User: I have a nanobody design against a C40 family peptidase, possibly just one domain of the enzyme.

Target sequence: MASAIINTAKSYLNVPYVWGGTSVQGFDCSGFIQYVYGKHGVTLPRVTSDQYNAGTAISKSSLKPGDLVFFETYKPGASHVGIYLGNNQFIHASSGAGKVIISNLTSTYYTEHYIGSRRVLK

Starting nanobody: QVQLQESGGGLVQSGGSLRLSCAASRNDVKFILMGWYRQAPGNQRELVASIFISGEIYYVDSVKGRFTISRDIAENTVYLQMNSLNPEDTAVYYCKGTSFRSGGEYDYWGKGTQVTVSS

In silico complex, binder last:
Amino acid sequence: MASAIINTAKSYLNVPYVWGGTSVQGFDCSGFIQYVYGKHGVTLPRVTSDQYNAGTAISKSSLKPGDLVFFETYKPGASHVGIYLGNNQFIHASSGAGKVIISNLTSTYYTEHYIGSRRVLK
Amino acid sequence: QVQLQESGGGLVQSGGSLRLSCAASRNDVKFILMGWYRQAPGNQRELVASIFISGEIYYVDSVKGRFTISRDIAENTVYLQMNSLNPEDTAVYYCKGTSFRSGGEYDYWGKGTQVTVSS
């Protein structure tokens, strides 16, 4: 399950970031998550803060590929989300990059903004 | 290296207004997100308002309708118009900018400007 989801997520690398986007023509951060997991029968909420309440809470040290990683950015609480790939990498629709990219969980920025993780796969 | 500089703080009576400005020292660092934070004595620094380069805006509930964030992208400047001030708004106000550059996202903080609202 996790490998299939990750392969799907990677197939959308460089898809443009669009605020409110939920399709292959453009994604925002939570729309990307909902779309990718939905293709594999995993129904997740539309908004990041609700996704932060899905599944089981996972500590950073227990992360596995396919877990969701959450950050606090433009507003209080969970406001950005990505898919953990392993090796301290995650894939996400980034407003900064303007597109779906892979970033490092250990960068100063993402270390400082990290707020938690969720496992939504069995 | 880019520096953020706040101005416009000061002493104002309750019900008054202030306009904060925050200018970047360089125009060649593009900020994808800018925001205003505040810290009252004994409290944690808290977000007040933020604005994306795309124009999307967020306000915390306690300032909605009273504060307005705006930015001048060409001048790399962000503003906070603060109306209907009350003593609970007393804090050091900090400007923050987030850039996207090679190597990823980077946060930059201003040094802060004091806002004091007297009763």
């Amino acid at each position: 399950m996790a490998s299939a989801i990750i392969n799907t997520a990677k197939s959308y690398l460089n898809v443009p970031y669009v605020w409110g986007g939920t399709s292959v023509q453009g994604f925002d951060c939570s729309g990307f998550i909902q779309y990718v997991y939905g293709k594999h029968g995993v129904t997740l909420p539309r908004v990041t803060s609700d996704q932060y309440n899905a599944g089981t809470a996972i500590s950073k040290s227990s992360l596995k590929p396919g877990d969701l990683v959450f950050f606090e950015t433009y507003k209080p609480g969970a406001s950005h989300v990505g898919i953990y790939l392993g090796n301290n990498q995650f894939i996400h629709a980034s407003s900064g990059a303007g597109k779906v990219i892979i970033s490092n969980l250990t960068s100063t920025y993402y270390t400082e903004h990290y707020i938690g993780s969720r496992r939504v796969l069995k | 290296q880019v520096q953020l500089q706040e101005s416009g703080g000061g002493l104002v009576q309750s019900g008054g207004s202030l306009r904060l400005s925050c200018a970047a020292s360089r125009n060649d660092v593009k900020f994808i997100l800018m925001g205003w934070y505040r810290q009252a004595p004994g409290n944690q620094r808290e977000l007040v308002a933020s604005i994306f380069i795309s124009g999307e805006i967020y306000y915390v509930d306690s300032v909605k309708g009273r504060f307005t964030i705006s930015r001048d992208i060409a001048e790399n400047t962000v503003y906070l118009q603060m109306n209907s001030l009350n003593p609970e708004d007393t804090a050091v106000y900090y400007c923050k900018g987030t850039s996207f550059r090679s190597g990823g996202e980077y946060d930059y903080w201003g040094k802060g400007t004091q806002v004091t609202v007297s009763s």

How does it sit on the target?

Model: All structures and binding effects here are computed predictions, not experimental measurements. Numbering is sequential along each chain, with no antibody scheme.

The nanobody's CDR1 puts Ile32 against the target's Gly96 and Leu33 against Tyr74. In CDR2, Ser50 hydrogen-bonds to the backbone of Tyr74, Phe52 touches Trp19 and Tyr74, Glu56 meets Trp19, and Tyr58 lies against Lys75 and Pro76. Framework Leu47 also reaches Lys75. These target residues all lie in loops.

In CDR3, Phe100 covers the target's Gly96, Ala97 and Ile101, while Thr98, Glu105 and Asp107 gather around its helical Tyr109. Glu105 also rests on Tyr110 and hydrogen-bonds to it and to Ser94. Asp107 hydrogen-bonds to His113 and sits near Glu112.

User: With that as the baseline, what does F100P do?

Model: It comes out far behind in the prediction. The nanobody's Phe100 lies across the target's Gly96, Ala97 and Ile101, but with proline there is no reliable binding arrangement. Proline removes the broad aromatic face and restricts the CDR3 backbone, and either could be responsible.

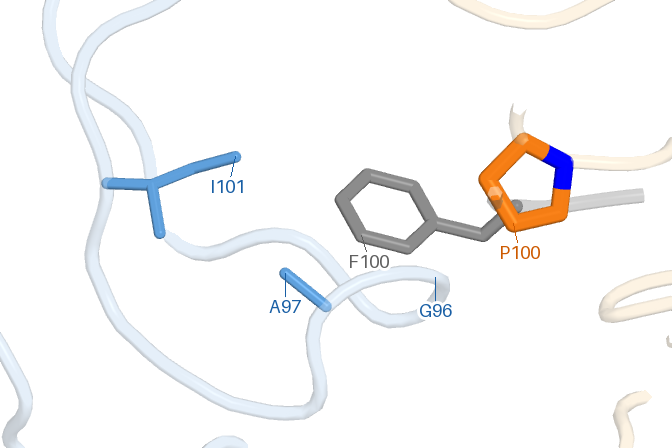
F100P beside the target's Gly96, Ala97 and Ile101, with the old side chain gray, the new one orange and target residues blue. In every panel, a dashed line is a polar contact in that particular model; the text follows the consensus of the predictions, so the two can differ.

User: What about S50M, in CDR2?

Model: Computed binding drops sharply. Serine's small hydroxyl bonds to the backbone of the target's Tyr74, and the methionine variant cannot be placed with confidence. A long nonpolar chain cannot replace that bond and may not fit the space.

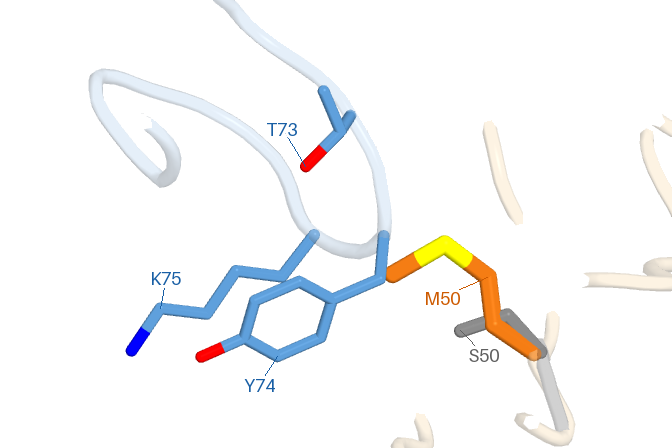
S50M laid onto the earlier design's pose, near the target's Thr73, Tyr74 and Lys75.

User: And K96L, at the base of CDR3?

Model: This also falls far behind in the prediction. The nanobody's Lys96 only grazes the target's His113, yet leucine leaves the pose uncertain. So faint a contact does not explain the loss; perhaps the lysine helps support CDR3.

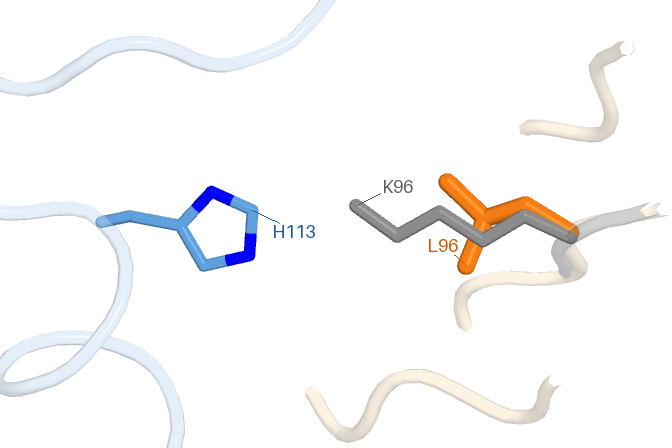
K96L laid onto the earlier design's pose, with the target's His113.

User: How does D107T fare?

Model: Computed binding goes down a long way. Asp107 in CDR3 rests on the target's Tyr109 and hydrogen-bonds to His113, although it is near the similarly negative Glu112. Threonine removes that like-charge pairing but yields no dependable pose, suggesting that the carboxylate contributes more than it costs.

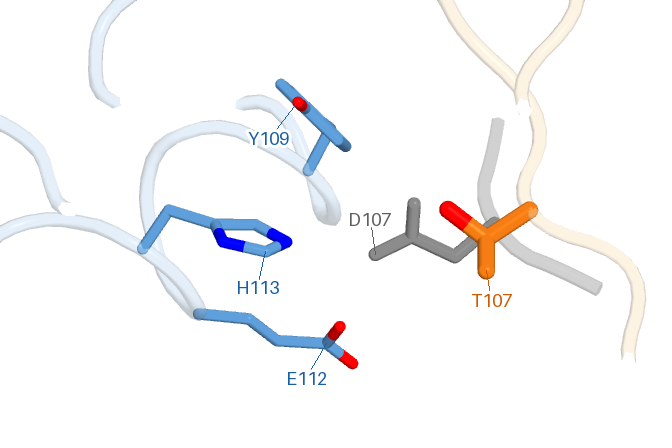
D107T with the target's Tyr109, Glu112 and His113.

User: What happens with S50Y?

Model: The prediction puts it far behind the baseline, with no settled placement. Tyrosine has a hydroxyl too, but at the end of a large ring, probably too far out to reproduce serine's bond to the target's Tyr74 backbone.

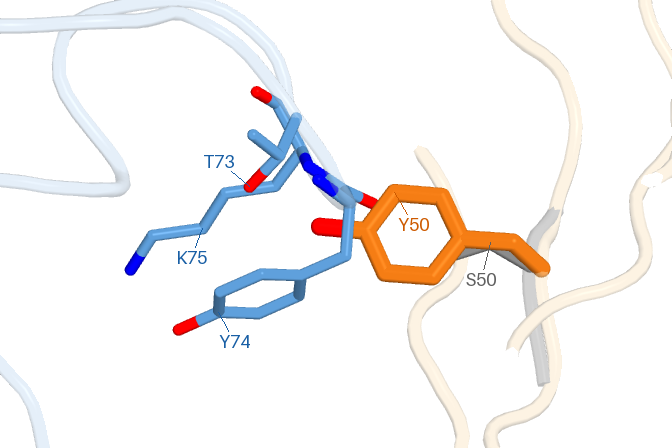
S50Y laid onto the earlier design's pose, beside the target's Thr73, Tyr74 and Lys75.

User: What does F52A do in CDR2?

Model: It comes out ahead in the prediction and becomes the baseline. Phe52 presses against the target's Trp19 and Tyr74, whereas alanine makes no lasting contact. However, the nanobody's Glu56 now reaches Tyr74. Removing the ring may let CDR2 settle more comfortably, so an aromatic contact is not automatically an asset.

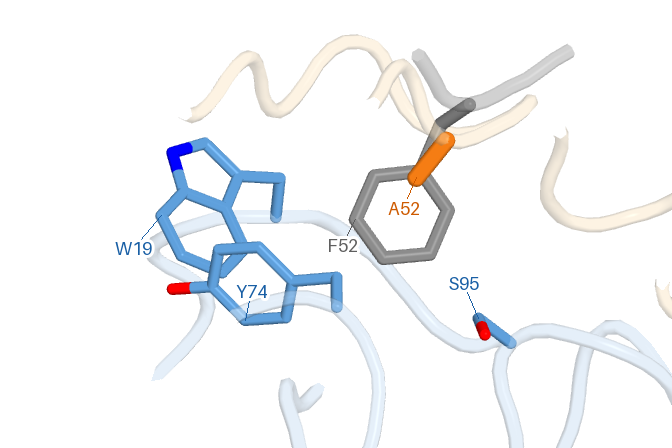
F52A with the target's Trp19, Tyr74 and Ser95.

User: With Ala52 in place, how about E105G?

Model: Computed binding falls steeply. In this baseline, Glu105 of CDR3 lies along the target's Tyr109 and Tyr110 and hydrogen-bonds to the latter. The glycine variant has no trustworthy pose, plausibly because it loses the whole side chain and loosens the loop.

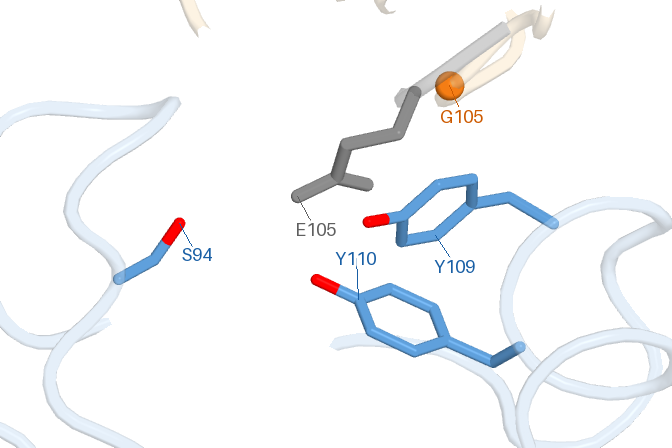
E105G near the target's Ser94, Tyr109 and Tyr110.

User: And E105L at the same position?

Model: It comes out behind in the prediction, though less severely than glycine. Leucine keeps contact with both target tyrosines but cannot hydrogen-bond to Tyr110. Covering the rings seems to provide part of glutamate's value, with its polar end adding something more.

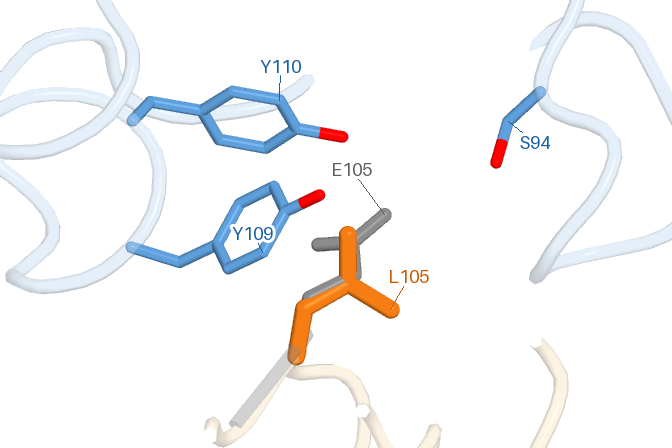
E105L with the target's Ser94, Tyr109 and Tyr110.

User: What does I32A do in CDR1?

Model: Computed binding goes down. Isoleucine rests on the target's Gly96, while alanine merely brushes Ser95 and Gly96, and the nanobody's Leu47 loses a contact it has with Pro76 in this baseline. Glycine has no side chain to offer, so the binder probably has to supply the reach.

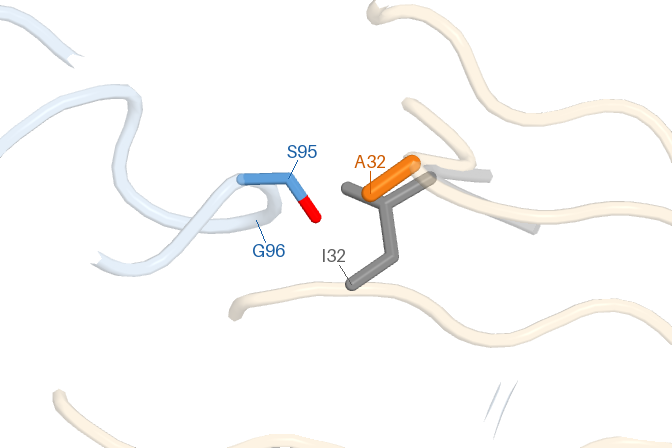
I32A beside the target's Ser95 and Gly96.

User: How does S50R turn out?

Model: It lands far behind in the prediction, without a convincing pose. Arginine can donate hydrogen bonds, but it is probably too long to take over serine's link to the target's Tyr74 backbone. It would also bring positive charge near the target's Lys75.

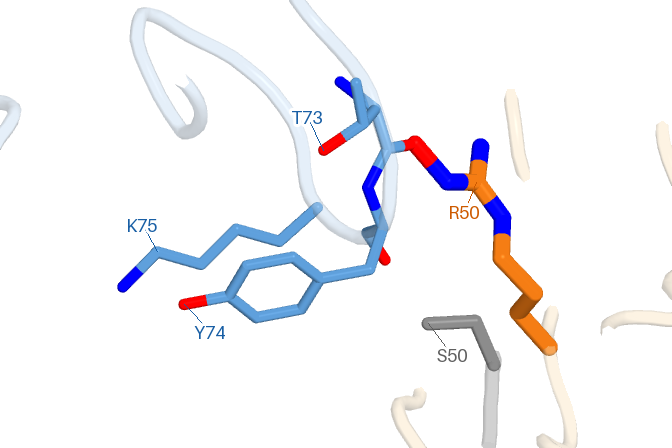
S50R with the target's Thr73, Tyr74 and Lys75.

User: What about S50L?

Model: Computed binding is lower than the baseline's. Leucine does settle against the target's Tyr74, but the backbone hydrogen bond disappears, as does the contact between the nanobody's Leu47 and the target's Lys75. The new nonpolar contact apparently does not repay those losses.

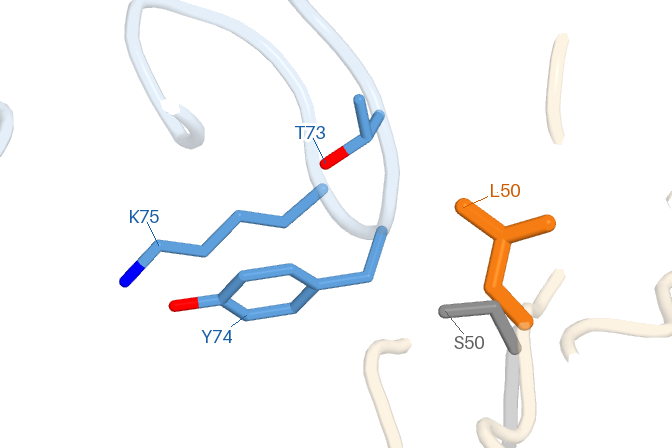
S50L next to the target's Thr73, Tyr74 and Lys75.

User: What is the effect of S99A, in CDR3?

Model: Computed binding goes up, and the baseline now carries F52A+S99A. Neither serine nor alanine holds a contact with the target, so the contacts offer no explanation. Alanine might favor a useful loop shape next to the nanobody's Phe100, but that is conjecture.

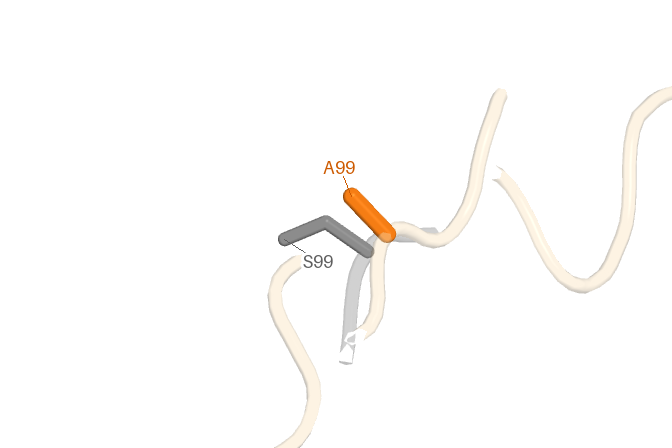
S99A, with no target residue close enough to be drawn.

User: And G103D, further along that loop?

Model: It comes out about level in the prediction, so the baseline keeps Gly103. Neither residue consistently touches the target, which may be why the position tolerates an added side chain and a negative charge.

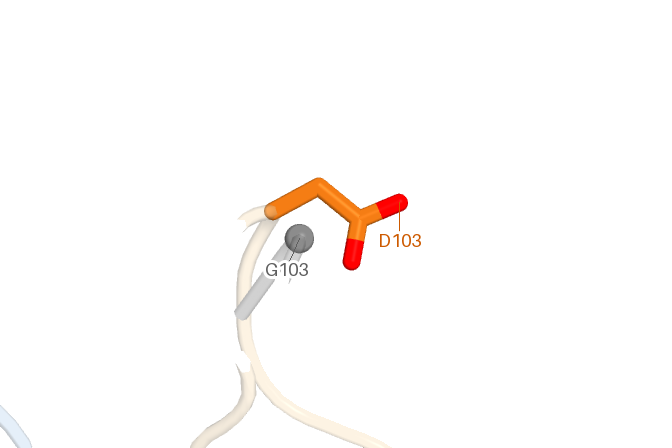
G103D, with no target residue near enough to show.

User: How does D107Y compare?

Model: Computed binding is much lower, and the pose becomes uncertain. Aspartate's fit against the target's Tyr109 and His113 is evidently hard to replace. Both threonine and tyrosine remove the charge near Glu112 and both fare badly, which suggests a need for the compact carboxylate.

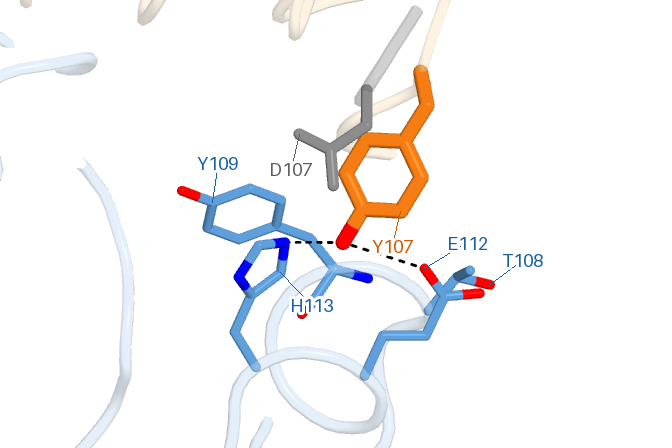
D107Y among the target's Thr108, Tyr109, Glu112 and His113.

User: What does this round's change, S50T, do?

Model: It finishes far behind in the prediction. Threonine keeps serine's hydrogen bond to the target's Tyr74 backbone and also nestles against that residue, so the contacts do not account for the drop. Its branch close to the backbone may strain the local fit. Neither the bond nor size alone explains this position, since the larger leucine loses the bond yet costs less.

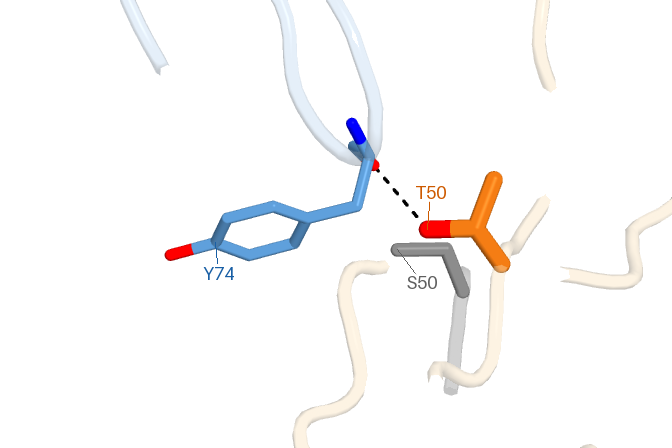
S50T beside the target's Tyr74.

User: What happens with F100V?

Model: Computed binding goes down heavily. In the current baseline, Phe100 spans the target's Gly96 and Ala97, while valine only skims Gly96. Being hydrophobic seems insufficient here: the side chain probably needs the length and breadth of a ring.

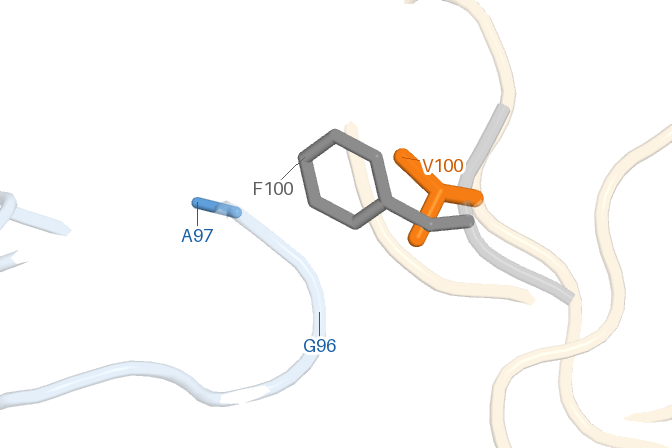
F100V with the target's Gly96 and Ala97.

User: How about I32H?

Model: The prediction puts it ahead, so it joins the baseline. Histidine rests on the target's Gly96 as isoleucine does, and the nanobody's Phe100 regains contact with Ile101. Meanwhile, Leu47 loses touch with the target's Pro76, and Glu105 gives up its hydrogen bond to Tyr110, so that bond is not indispensable. A flat ring may suit the exposed backbone at Gly96, though with several contacts shifting the cause is uncertain.

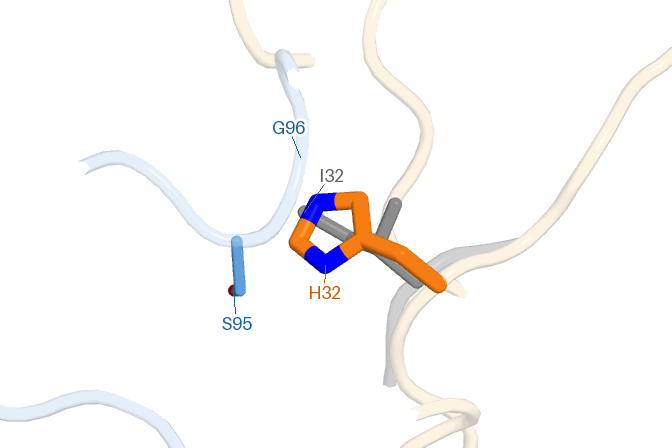
I32H next to the target's Ser95 and Gly96.

User: And F100Y?

Model: Computed binding is essentially unchanged, and the baseline keeps Phe100. Tyrosine covers the same target residues, Gly96, Ala97 and Ile101. Elsewhere, the nanobody's Glu56 gains a hydrogen bond to Trp19, without a clear benefit. Alongside proline and valine, this points to the aromatic ring as the useful feature.

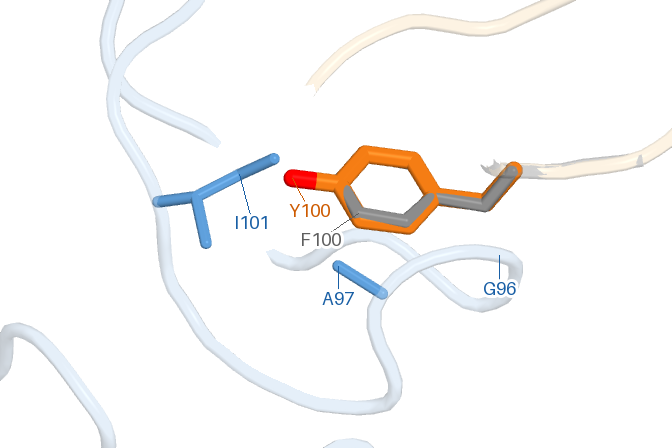
F100Y with the target's Gly96, Ala97 and Ile101.

User: Which design is best overall?

Model: The one carrying I32H+F52A+S99A. It comes out far ahead of the start in the prediction, and its interface is modelled with confidence.

Final nanobody: QVQLQESGGGLVQSGGSLRLSCAASRNDVKFHLMGWYRQAPGNQRELVASIAISGEIYYVDSVKGRFTISRDIAENTVYLQMNSLNPEDTAVYYCKGTAFRSGGEYDYWGKGTQVTVSS

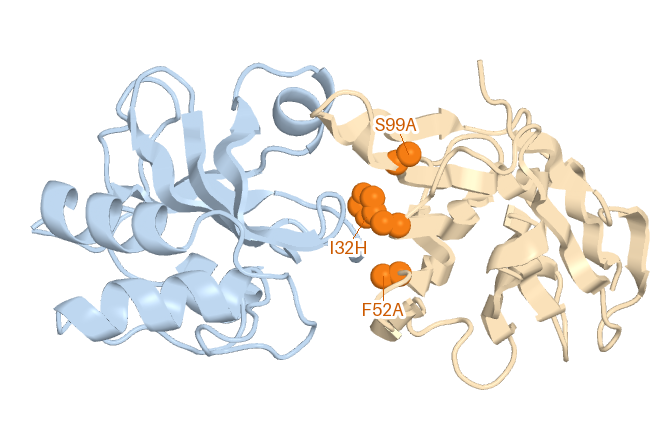
The whole final complex, with the target pale blue, the nanobody pale orange and the side chains that differ from the start as orange spheres.

User: So what does this target want from a binder?

Model: Over the target's Gly96, Ala97 and Ile101, the predictions favor flat rings: histidine at binder position 32 and phenylalanine or tyrosine at 100. Around the target's Tyr109, Tyr110 and His113, they favor Glu105 lying along the tyrosines and Asp107 bonding to the histidine, despite the nearby Glu112.

At the target's Tyr74 loop, they favor small residues: Ser50 for the backbone hydrogen bond and alanine rather than phenylalanine at 52. The binder's Leu33, Leu47, Glu56, Tyr58 and Thr98 complete the interface, but their preferences are untested. Within CDR3, Lys96 and Ala99 are favored despite little or no target contact, while position 103 tolerates aspartate.

The predictions argue against enlarging Ser50, even to threonine, shrinking the side chains at 32 or 100, replacing Lys96 with leucine, or removing the carboxylates at 105 and 107.